# Reworking a Nanobody Interface on a Streptomyces Response Regulator

The most distinctive feature of this site is a phenylalanine, a broad, greasy aromatic residue held in a loop rather than buried in the protein's core. It belongs to a response regulator transcription factor from Streptomyces, and the sequence used may be only one domain of it. The binder is a nanobody, a single antibody domain that reaches its target mainly through three loops, CDR1, CDR2 and CDR3. Every structure and every outcome described here was computed by a model, not measured, so real experiments could turn out differently.

Target sequence: MHTEDRPTPSWMAALAKVGRLTAREQEVFLLLADGPTNGEIAERLFITERTVRAHVVSILAKLGLWSRLKACLAAAAYTQTTTPTLAEAG

Starting nanobody: QVQLVESGGGLVQAGGSLRLSCAASGFTYRILAMAWYRQAPGKEREWVAAITLLSEEIKYADSVKGRFTISRDNAKNTVYLQMNSLKPEDTAVYYCYVLARREYWGQGTQVTVSA

Residues are numbered sequentially along each chain as shown, not by an antibody scheme. The phenylalanine is the target's Phe46. In the starting model, the nanobody's Ala35, Tyr37, Trp47, Ala50 and Tyr97 all packed against it. Around it lay a charged rim: the target's Arg24 faced the nanobody's Glu57, the target's Asp34 faced Arg101, and the target's Glu27 was hydrogen-bonded by CDR2. The target's Leu30 and Leu31 added a greasy patch beside CDR1. Each variant below was built on the incumbent, the best design up to that point, and compared with it.

1. With p.Leu99Thr, in CDR3, binding was predicted to come out stronger than for the starting design, and the mutation was carried forward. Leu99 had packed on the target's Leu31 and Arg44. Thr99 gave up the leucine contact but still packed on Arg44 and formed a hydrogen bond with it. The modelled pose also shifted, and the backbones of the nanobody's Ala100 and Arg101 gained hydrogen bonds to Arg44. A likely reason is that a small polar side chain suits a charged arginine better than a purely greasy one does.

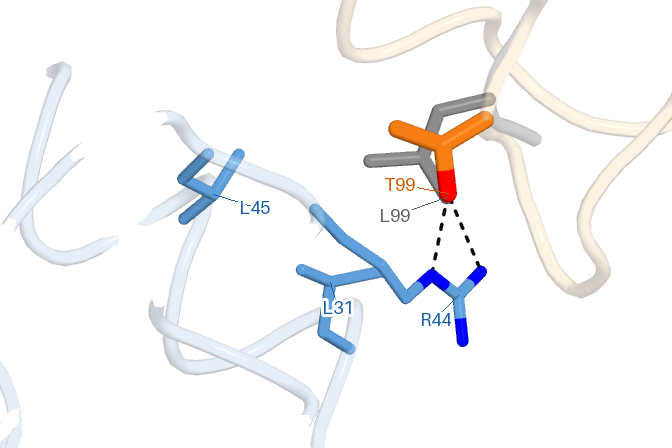
Close-up of p.Leu99Thr with the target's Leu31, Arg44 and Leu45; the old side chain is gray, the new one orange and the target's residues blue. Only one of the repeated predictions is pictured each time, with dashes for its possible hydrogen bonds; a bond that most other predictions lack is treated as absent in the text.

2. The p.Arg30Pro/p.Leu54Met change was predicted to help binding, and both mutations joined the incumbent. Position 30 is in CDR1, where Arg30 had packed on the target's Leu86; Pro30 made only slight contact with Pro84. Position 54 is in CDR2. Met54 kept its predecessor's packing on the target's Gln26 and Glu27, along with the backbone hydrogen bond to Glu27, and added contact with Leu30. Methionine's long, flexible, greasy side chain may suit that neighborhood, but the two mutations were made together, so the gain cannot be assigned to either.

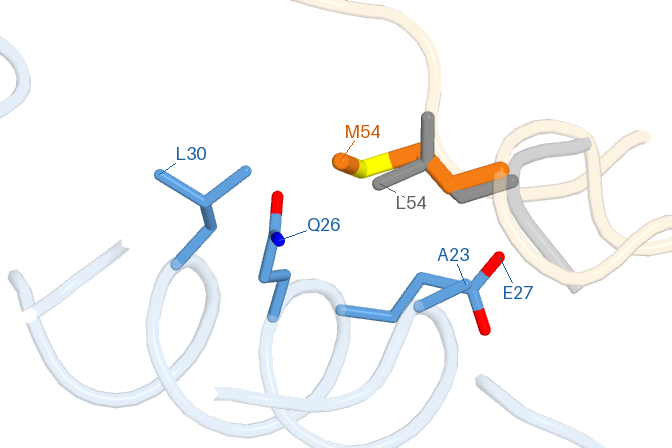
Close-up of p.Leu54Met with the target's Ala23, Gln26, Glu27 and Leu30.

3. Binding strength for the p.Leu53Lys/p.Ser55Ala variant, altered twice in CDR2, was predicted to be far lower than for the incumbent, which stayed as it was. Leu53 had made only slight contact with the target's Glu27. Ser55 had done more, packing on Ala23 and Arg24 and hydrogen-bonding to Glu27 through both its backbone and its side chain. The model gave no trustworthy placement for the variant, so its new contacts cannot be read. Alanine has no hydroxyl with which to replace the serine's side-chain bond, which may have contributed, though the lysine's share is unknown.

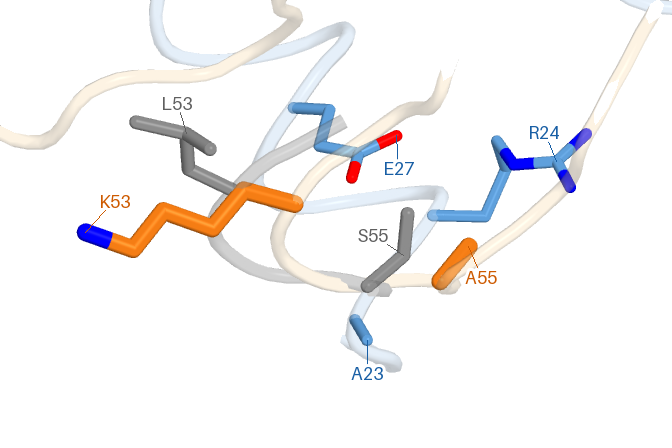
Close-up of p.Leu53Lys/p.Ser55Ala with the target's Ala23, Arg24 and Glu27.

4. Summary for p.Tyr97Gly, a single mutation in CDR3: a severe predicted setback, and it was not kept. Tyr97 had packed on the target's Phe46, whereas Gly97 held no steady contact with the target. The hydrogen bonds from Thr99 and from the backbone of Ala100 to the target's Arg44 disappeared as well. A new salt bridge between the nanobody's Glu103 and Arg44 did not make up the loss. Glycine has no side chain to set against an aromatic ring, which probably explains much of the drop.

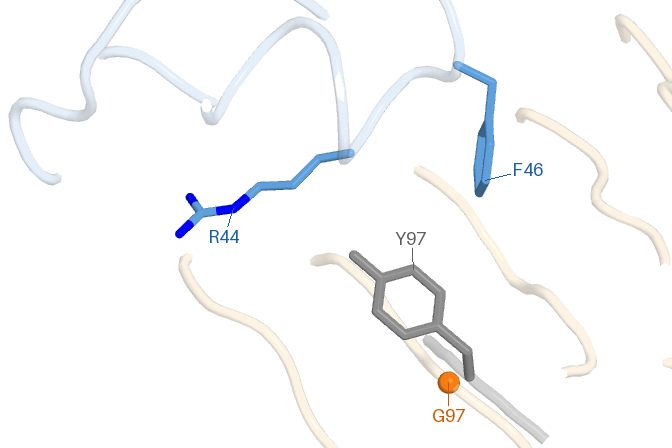
Close-up of p.Tyr97Gly with the target's Arg44 and Phe46.

5. Should p.Met54Ile/p.Ala100Leu be made, the prediction ran, recognition of the target would deteriorate greatly; the incumbent was retained. In CDR2, Met54 had packed on the target's Gln26, Glu27 and Leu30, with a backbone hydrogen bond to Glu27. In CDR3, Ala100 had bonded to Arg44 through its backbone. No reliable pose emerged for the pair, so neither new side chain can be followed. Isoleucine is greasy like methionine but stiffer, and leucine is bulkier than alanine; either difference could have mattered.

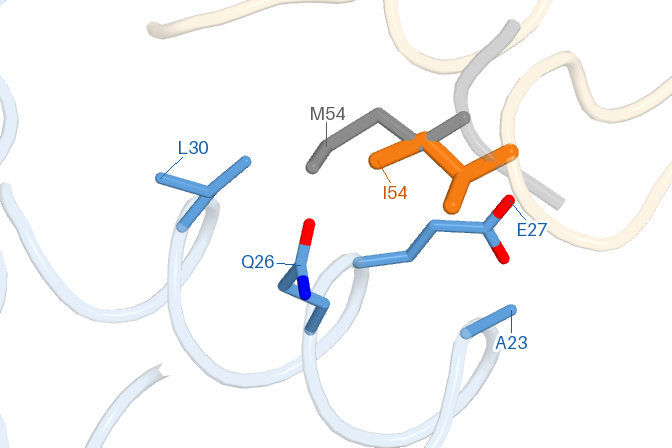
Close-up of p.Met54Ile with the target's Ala23, Gln26, Glu27 and Leu30.

6. Consider p.Leu53Phe/p.Thr99Asn, one mutation in CDR2 and one in CDR3. It was predicted to hurt binding to the target, and the incumbent was unchanged. Phe53 touched the target's Glu27 as lightly as Leu53 had. Asn99 still packed on Arg44 but lost the hydrogen bond that Thr99 had made, and the backbone bonds from Ala100 and Arg102 to Arg44 went too. Asparagine is also polar, so polarity alone was apparently not enough at position 99, although the paired mutation leaves some doubt.

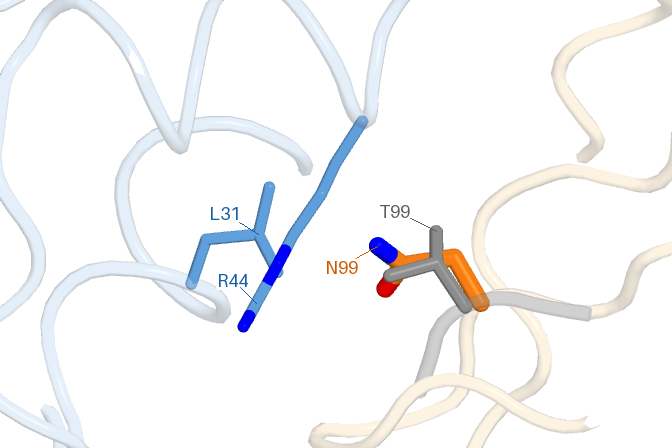
Close-up of p.Thr99Asn with the target's Leu31 and Arg44.

7. With p.Ala100Trp/p.Arg101Phe, two neighboring mutations in CDR3, binding was predicted to come out far weaker than for the incumbent, which was kept. Ala100 had offered the target's Arg44 a backbone hydrogen bond. Arg101 had done the same while its side chain packed on Asp34 and formed a salt bridge with it. The variant's pose was too uncertain to interpret. Phenylalanine carries no charge to pair with Asp34, a plausible part of the loss, but the bulky tryptophan next door may share the blame.

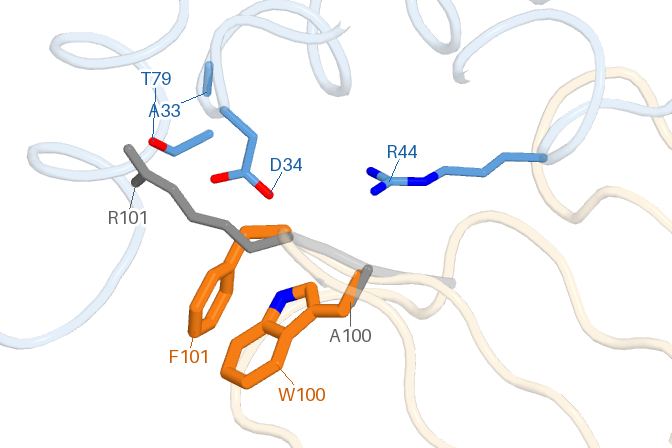
Close-up of p.Ala100Trp/p.Arg101Phe with the target's Ala33, Asp34, Arg44 and Thr79.

8. The p.Thr28Trp/p.Ser55Asp change was predicted to hurt binding badly, and neither mutation was carried forward. Thr28, in CDR1, had packed on the target's Thr83. Ser55, in CDR2, had packed on Ala23 and Arg24 and hydrogen-bonded to Glu27. Again the model settled on no dependable arrangement. Aspartate would bring a negative charge close to the negative Glu27, so repulsion is a reasonable suspicion, but the large tryptophan was introduced at the same time.

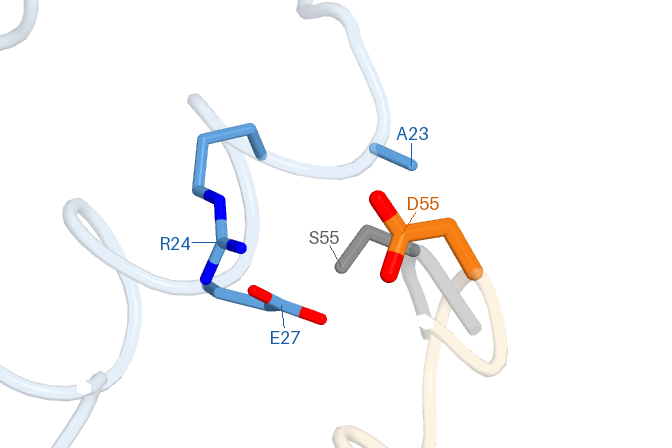
Close-up of p.Ser55Asp with the target's Ala23, Arg24 and Glu27.

9. Binding strength for the p.Ala50Thr/p.Lys59Met variant, with both mutations in CDR2, was predicted to be lower than for the incumbent, which stood. Thr50 packed on the target's Phe46 just as Ala50 had. Lys59 had made only light contact with Phe46 and Ile47, while Met59 packed on Phe46 more fully. The listed contacts therefore do not explain the decline: added greasy contact with the central aromatic did not bring a better prediction.

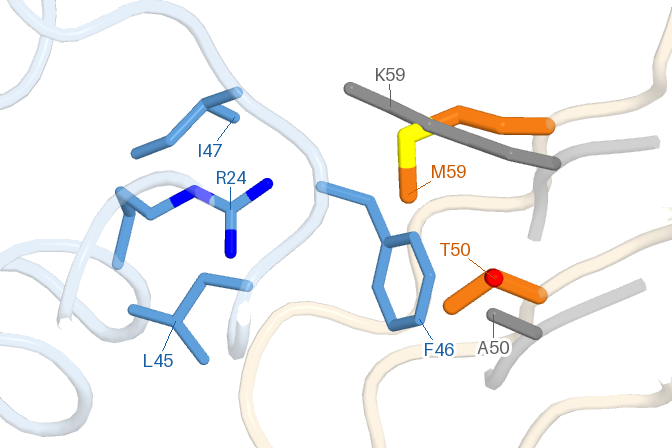
Close-up of p.Ala50Thr/p.Lys59Met with the target's Arg24, Leu45, Phe46 and Ile47.

10. Summary for p.Leu32Ala/p.Thr52Tyr: a predicted improvement, and both mutations entered the incumbent. In CDR1, Leu32 had packed on the target's Leu30 and Leu31; the smaller Ala32 packed on Glu27 instead. In CDR2, Thr52 had only grazed Arg24, Glu27 and Leu45. Tyr52 packed on all three, and its side chain hydrogen-bonded to the backbone of Leu45. Elsewhere, the nanobody's Arg101 gained packing on Ala33 and Ala76 and a hydrogen bond to Thr79. Tyrosine's size and its hydroxyl probably helped it fill this mixed surface, though the alanine's part was not tested separately.

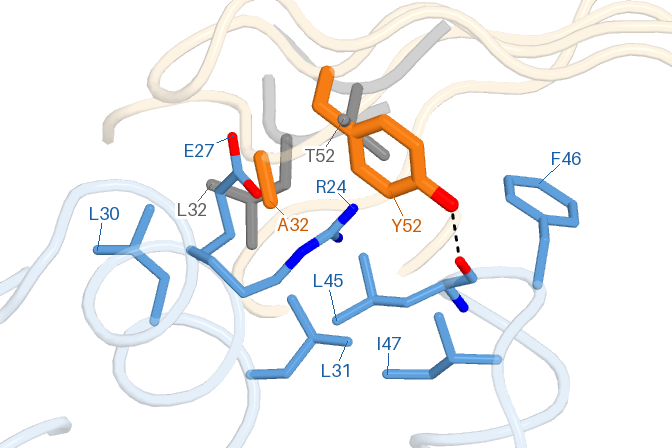
Close-up of p.Leu32Ala/p.Thr52Tyr with the target's Arg24, Glu27, Leu30, Leu31, Leu45, Phe46 and Ile47.

11. Should p.Ala33Asn/p.Lys59Leu be made, recognition of the target was expected to deteriorate greatly, so the incumbent was left alone. Ala33, in CDR1, had touched the target's Leu45 only lightly. Lys59, in CDR2, now hydrogen-bonded through its side chain to the backbone of Phe46. The variant had no trustworthy pose. Leucine cannot make that side-chain hydrogen bond, which may be one cause; the larger, polar asparagine near a leucine may be another.

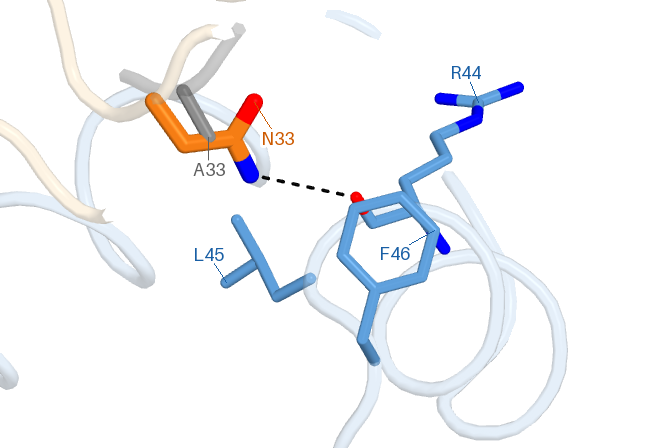
Close-up of p.Ala33Asn with the target's Arg44, Leu45 and Phe46.

12. Consider p.Glu103Asp, a single mutation in CDR3. It was predicted to leave binding to the target about the same, and the incumbent was kept. Glu103 had packed on the target's Arg44, while Asp103 only skimmed it. Aspartate carries the same negative charge on a shorter side chain, so the preserved charge may have offset the lost packing.

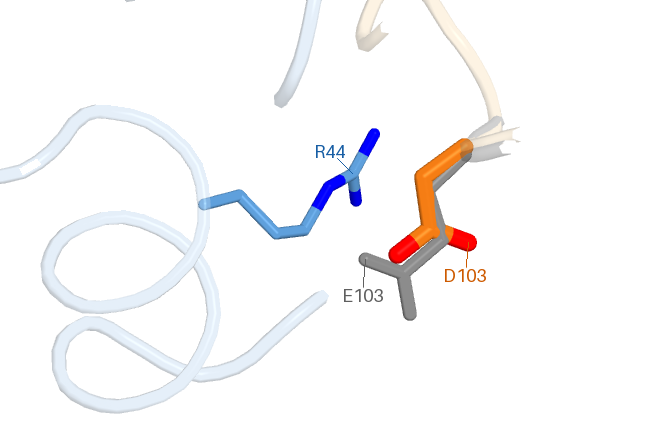
Close-up of p.Glu103Asp with the target's Arg44.

13. With p.Ala32Phe/p.Ala100Met, one mutation in CDR1 and one in CDR3, binding was predicted to come out far weaker than for the incumbent, which remained. Ala32 had packed on the target's Glu27, and Ala100 had held Arg44 through its backbone. No believable pose was obtained. Both replacements are much larger than alanine, so crowding is a fair inference, but the result does not show at which position.

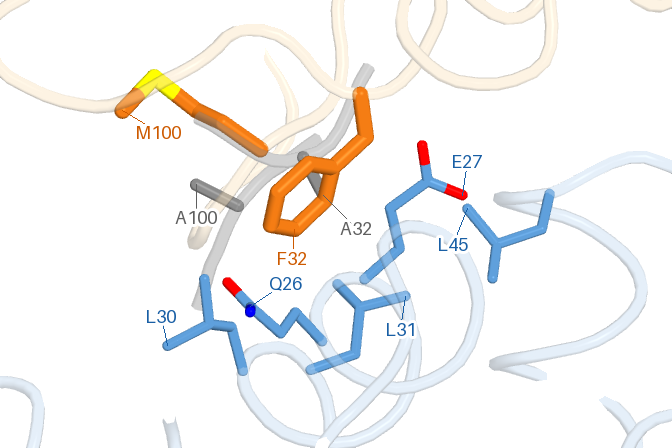
Close-up of p.Ala32Phe/p.Ala100Met with the target's Gln26, Glu27, Leu30, Leu31 and Leu45.

14. The p.Ile31Val/p.Ser55Asn change was predicted to hurt binding severely, and it was dropped. In CDR1, Ile31 had brushed the target's Leu30, a contact that Val31 did not steadily keep. In CDR2, Asn55 still packed on Ala23 but lost both of Ser55's hydrogen bonds to Glu27, and the neighboring Met54 lost its backbone bond to Glu27. The larger asparagine may have disturbed this stretch of loop, although the valine was not tested apart from it.

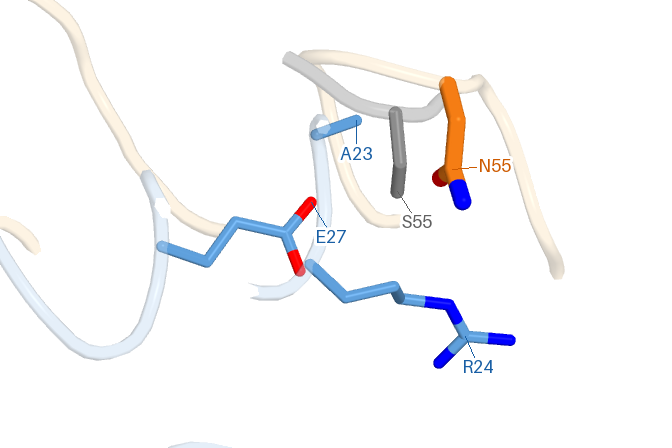
Close-up of p.Ser55Asn with the target's Ala23, Arg24 and Glu27.

15. Binding strength for the p.Tyr97Phe variant, a single mutation in CDR3, was predicted to be far lower than for the incumbent, which was retained. Phe97 packed on the target's Phe46 as Tyr97 had, and the nanobody's Glu103 even gained a salt bridge with Arg44. The only chemical difference is the lost hydroxyl, which presumably mattered, but the listed contacts do not show how.

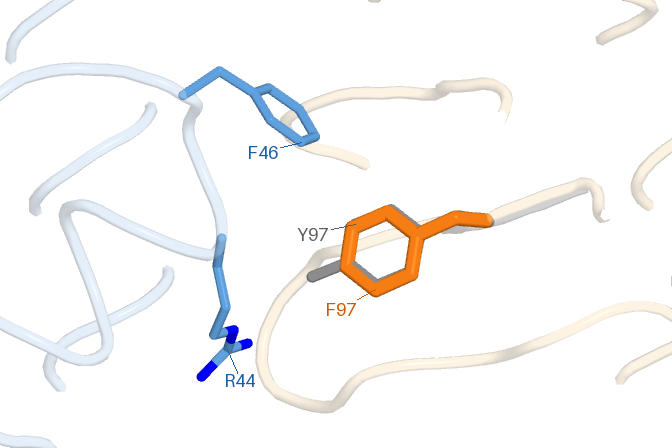
Close-up of p.Tyr97Phe with the target's Arg44 and Phe46.

16. Summary for p.Tyr29Trp, a single mutation in CDR1: a neutral change by prediction, and the incumbent was not replaced. Tyr29 had packed on the target's Thr79 and Thr83, whereas Trp29 made only faint contact with Thr79. Both side chains are large aromatics, yet contact was lost at no clear cost, which suggests that this spot contributed little.

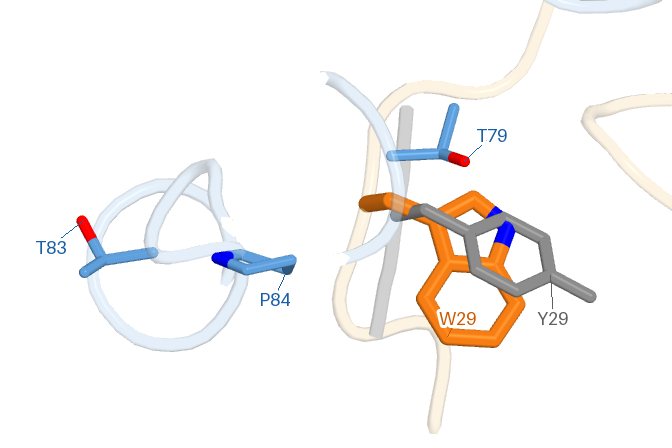
Close-up of p.Tyr29Trp with the target's Thr79, Thr83 and Pro84.

17. Should p.Pro30Asp/p.Arg101Leu be made, recognition of the target was predicted to deteriorate, and the incumbent held. Asp30, in CDR1, still packed on the target's Leu30, as Pro30 had. In CDR3, Leu101 kept the packing on Ala33 and Asp34 and the backbone hydrogen bond to Arg44, but lost the salt bridge with Asp34, the hydrogen bond to Thr79 and the contact with Ala76. Leucine has no charge to offer Asp34, the likeliest reason, though the new aspartate may also have contributed.

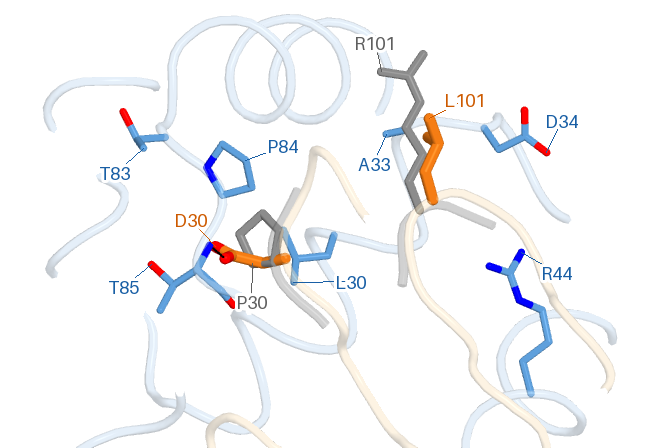
Close-up of p.Pro30Asp/p.Arg101Leu with the target's Leu30, Ala33, Asp34, Arg44, Thr83, Pro84 and Thr85.

The best design overall was therefore the tenth variant, which carried p.Arg30Pro/p.Leu32Ala/p.Thr52Tyr/p.Leu54Met/p.Leu99Thr relative to the start. It was predicted to bind far better than the starting nanobody, with moderate confidence in its modelled interface.

Final nanobody: QVQLVESGGGLVQAGGSLRLSCAASGFTYPIAAMAWYRQAPGKEREWVAAIYLMSEEIKYADSVKGRFTISRDNAKNTVYLQMNSLKPEDTAVYYCYVTARREYWGQGTQVTVSA

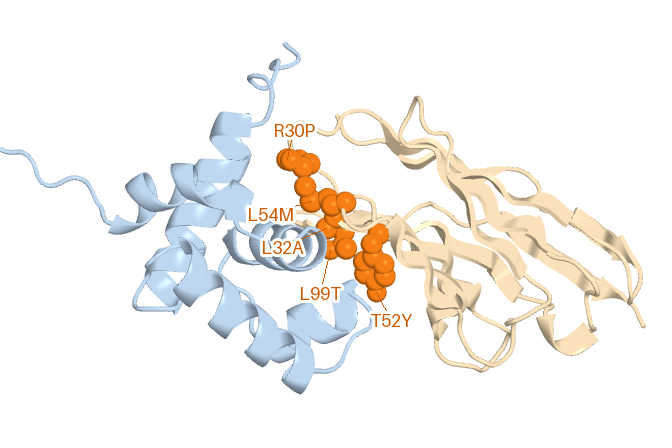
The whole final complex, with the target in pale blue, the binder in pale orange and the side chains that differ from the start as orange spheres.

What does this target want from a binder? The predictions favor an aromatic center on the target's Phe46, and above all a tyrosine at position 97. Glycine and phenylalanine each failed there on their own, so both the ring and its hydroxyl appear to count. Around that center, the predictions favor polar and charged partners. At position 99, threonine beat leucine when tested alone, and asparagine did worse in a paired variant. At position 101, arginine suits the target's Asp34; phenylalanine and leucine both accompanied losses, though never alone.

In CDR2, the predictions favor keeping Ser55, a small residue with a hydroxyl facing the target's Glu27. Alanine, aspartate and asparagine all coincided with large losses, each alongside another mutation. Tyr52 and Met54 both arrived in improved pairs, and their added contacts make them reasonable choices rather than proven ones. Lys59 also seems worth keeping, since methionine and leucine there both came with weaker predictions.

The main thing to avoid is bulk where the loops sit close to the target. Leucine, tryptophan and methionine at position 100 all came with severe losses, as did phenylalanine at position 32, but always in company. Positions 29 and 103 look more forgiving: tryptophan and aspartate, respectively, changed little there, so the predictions favor spending design effort elsewhere.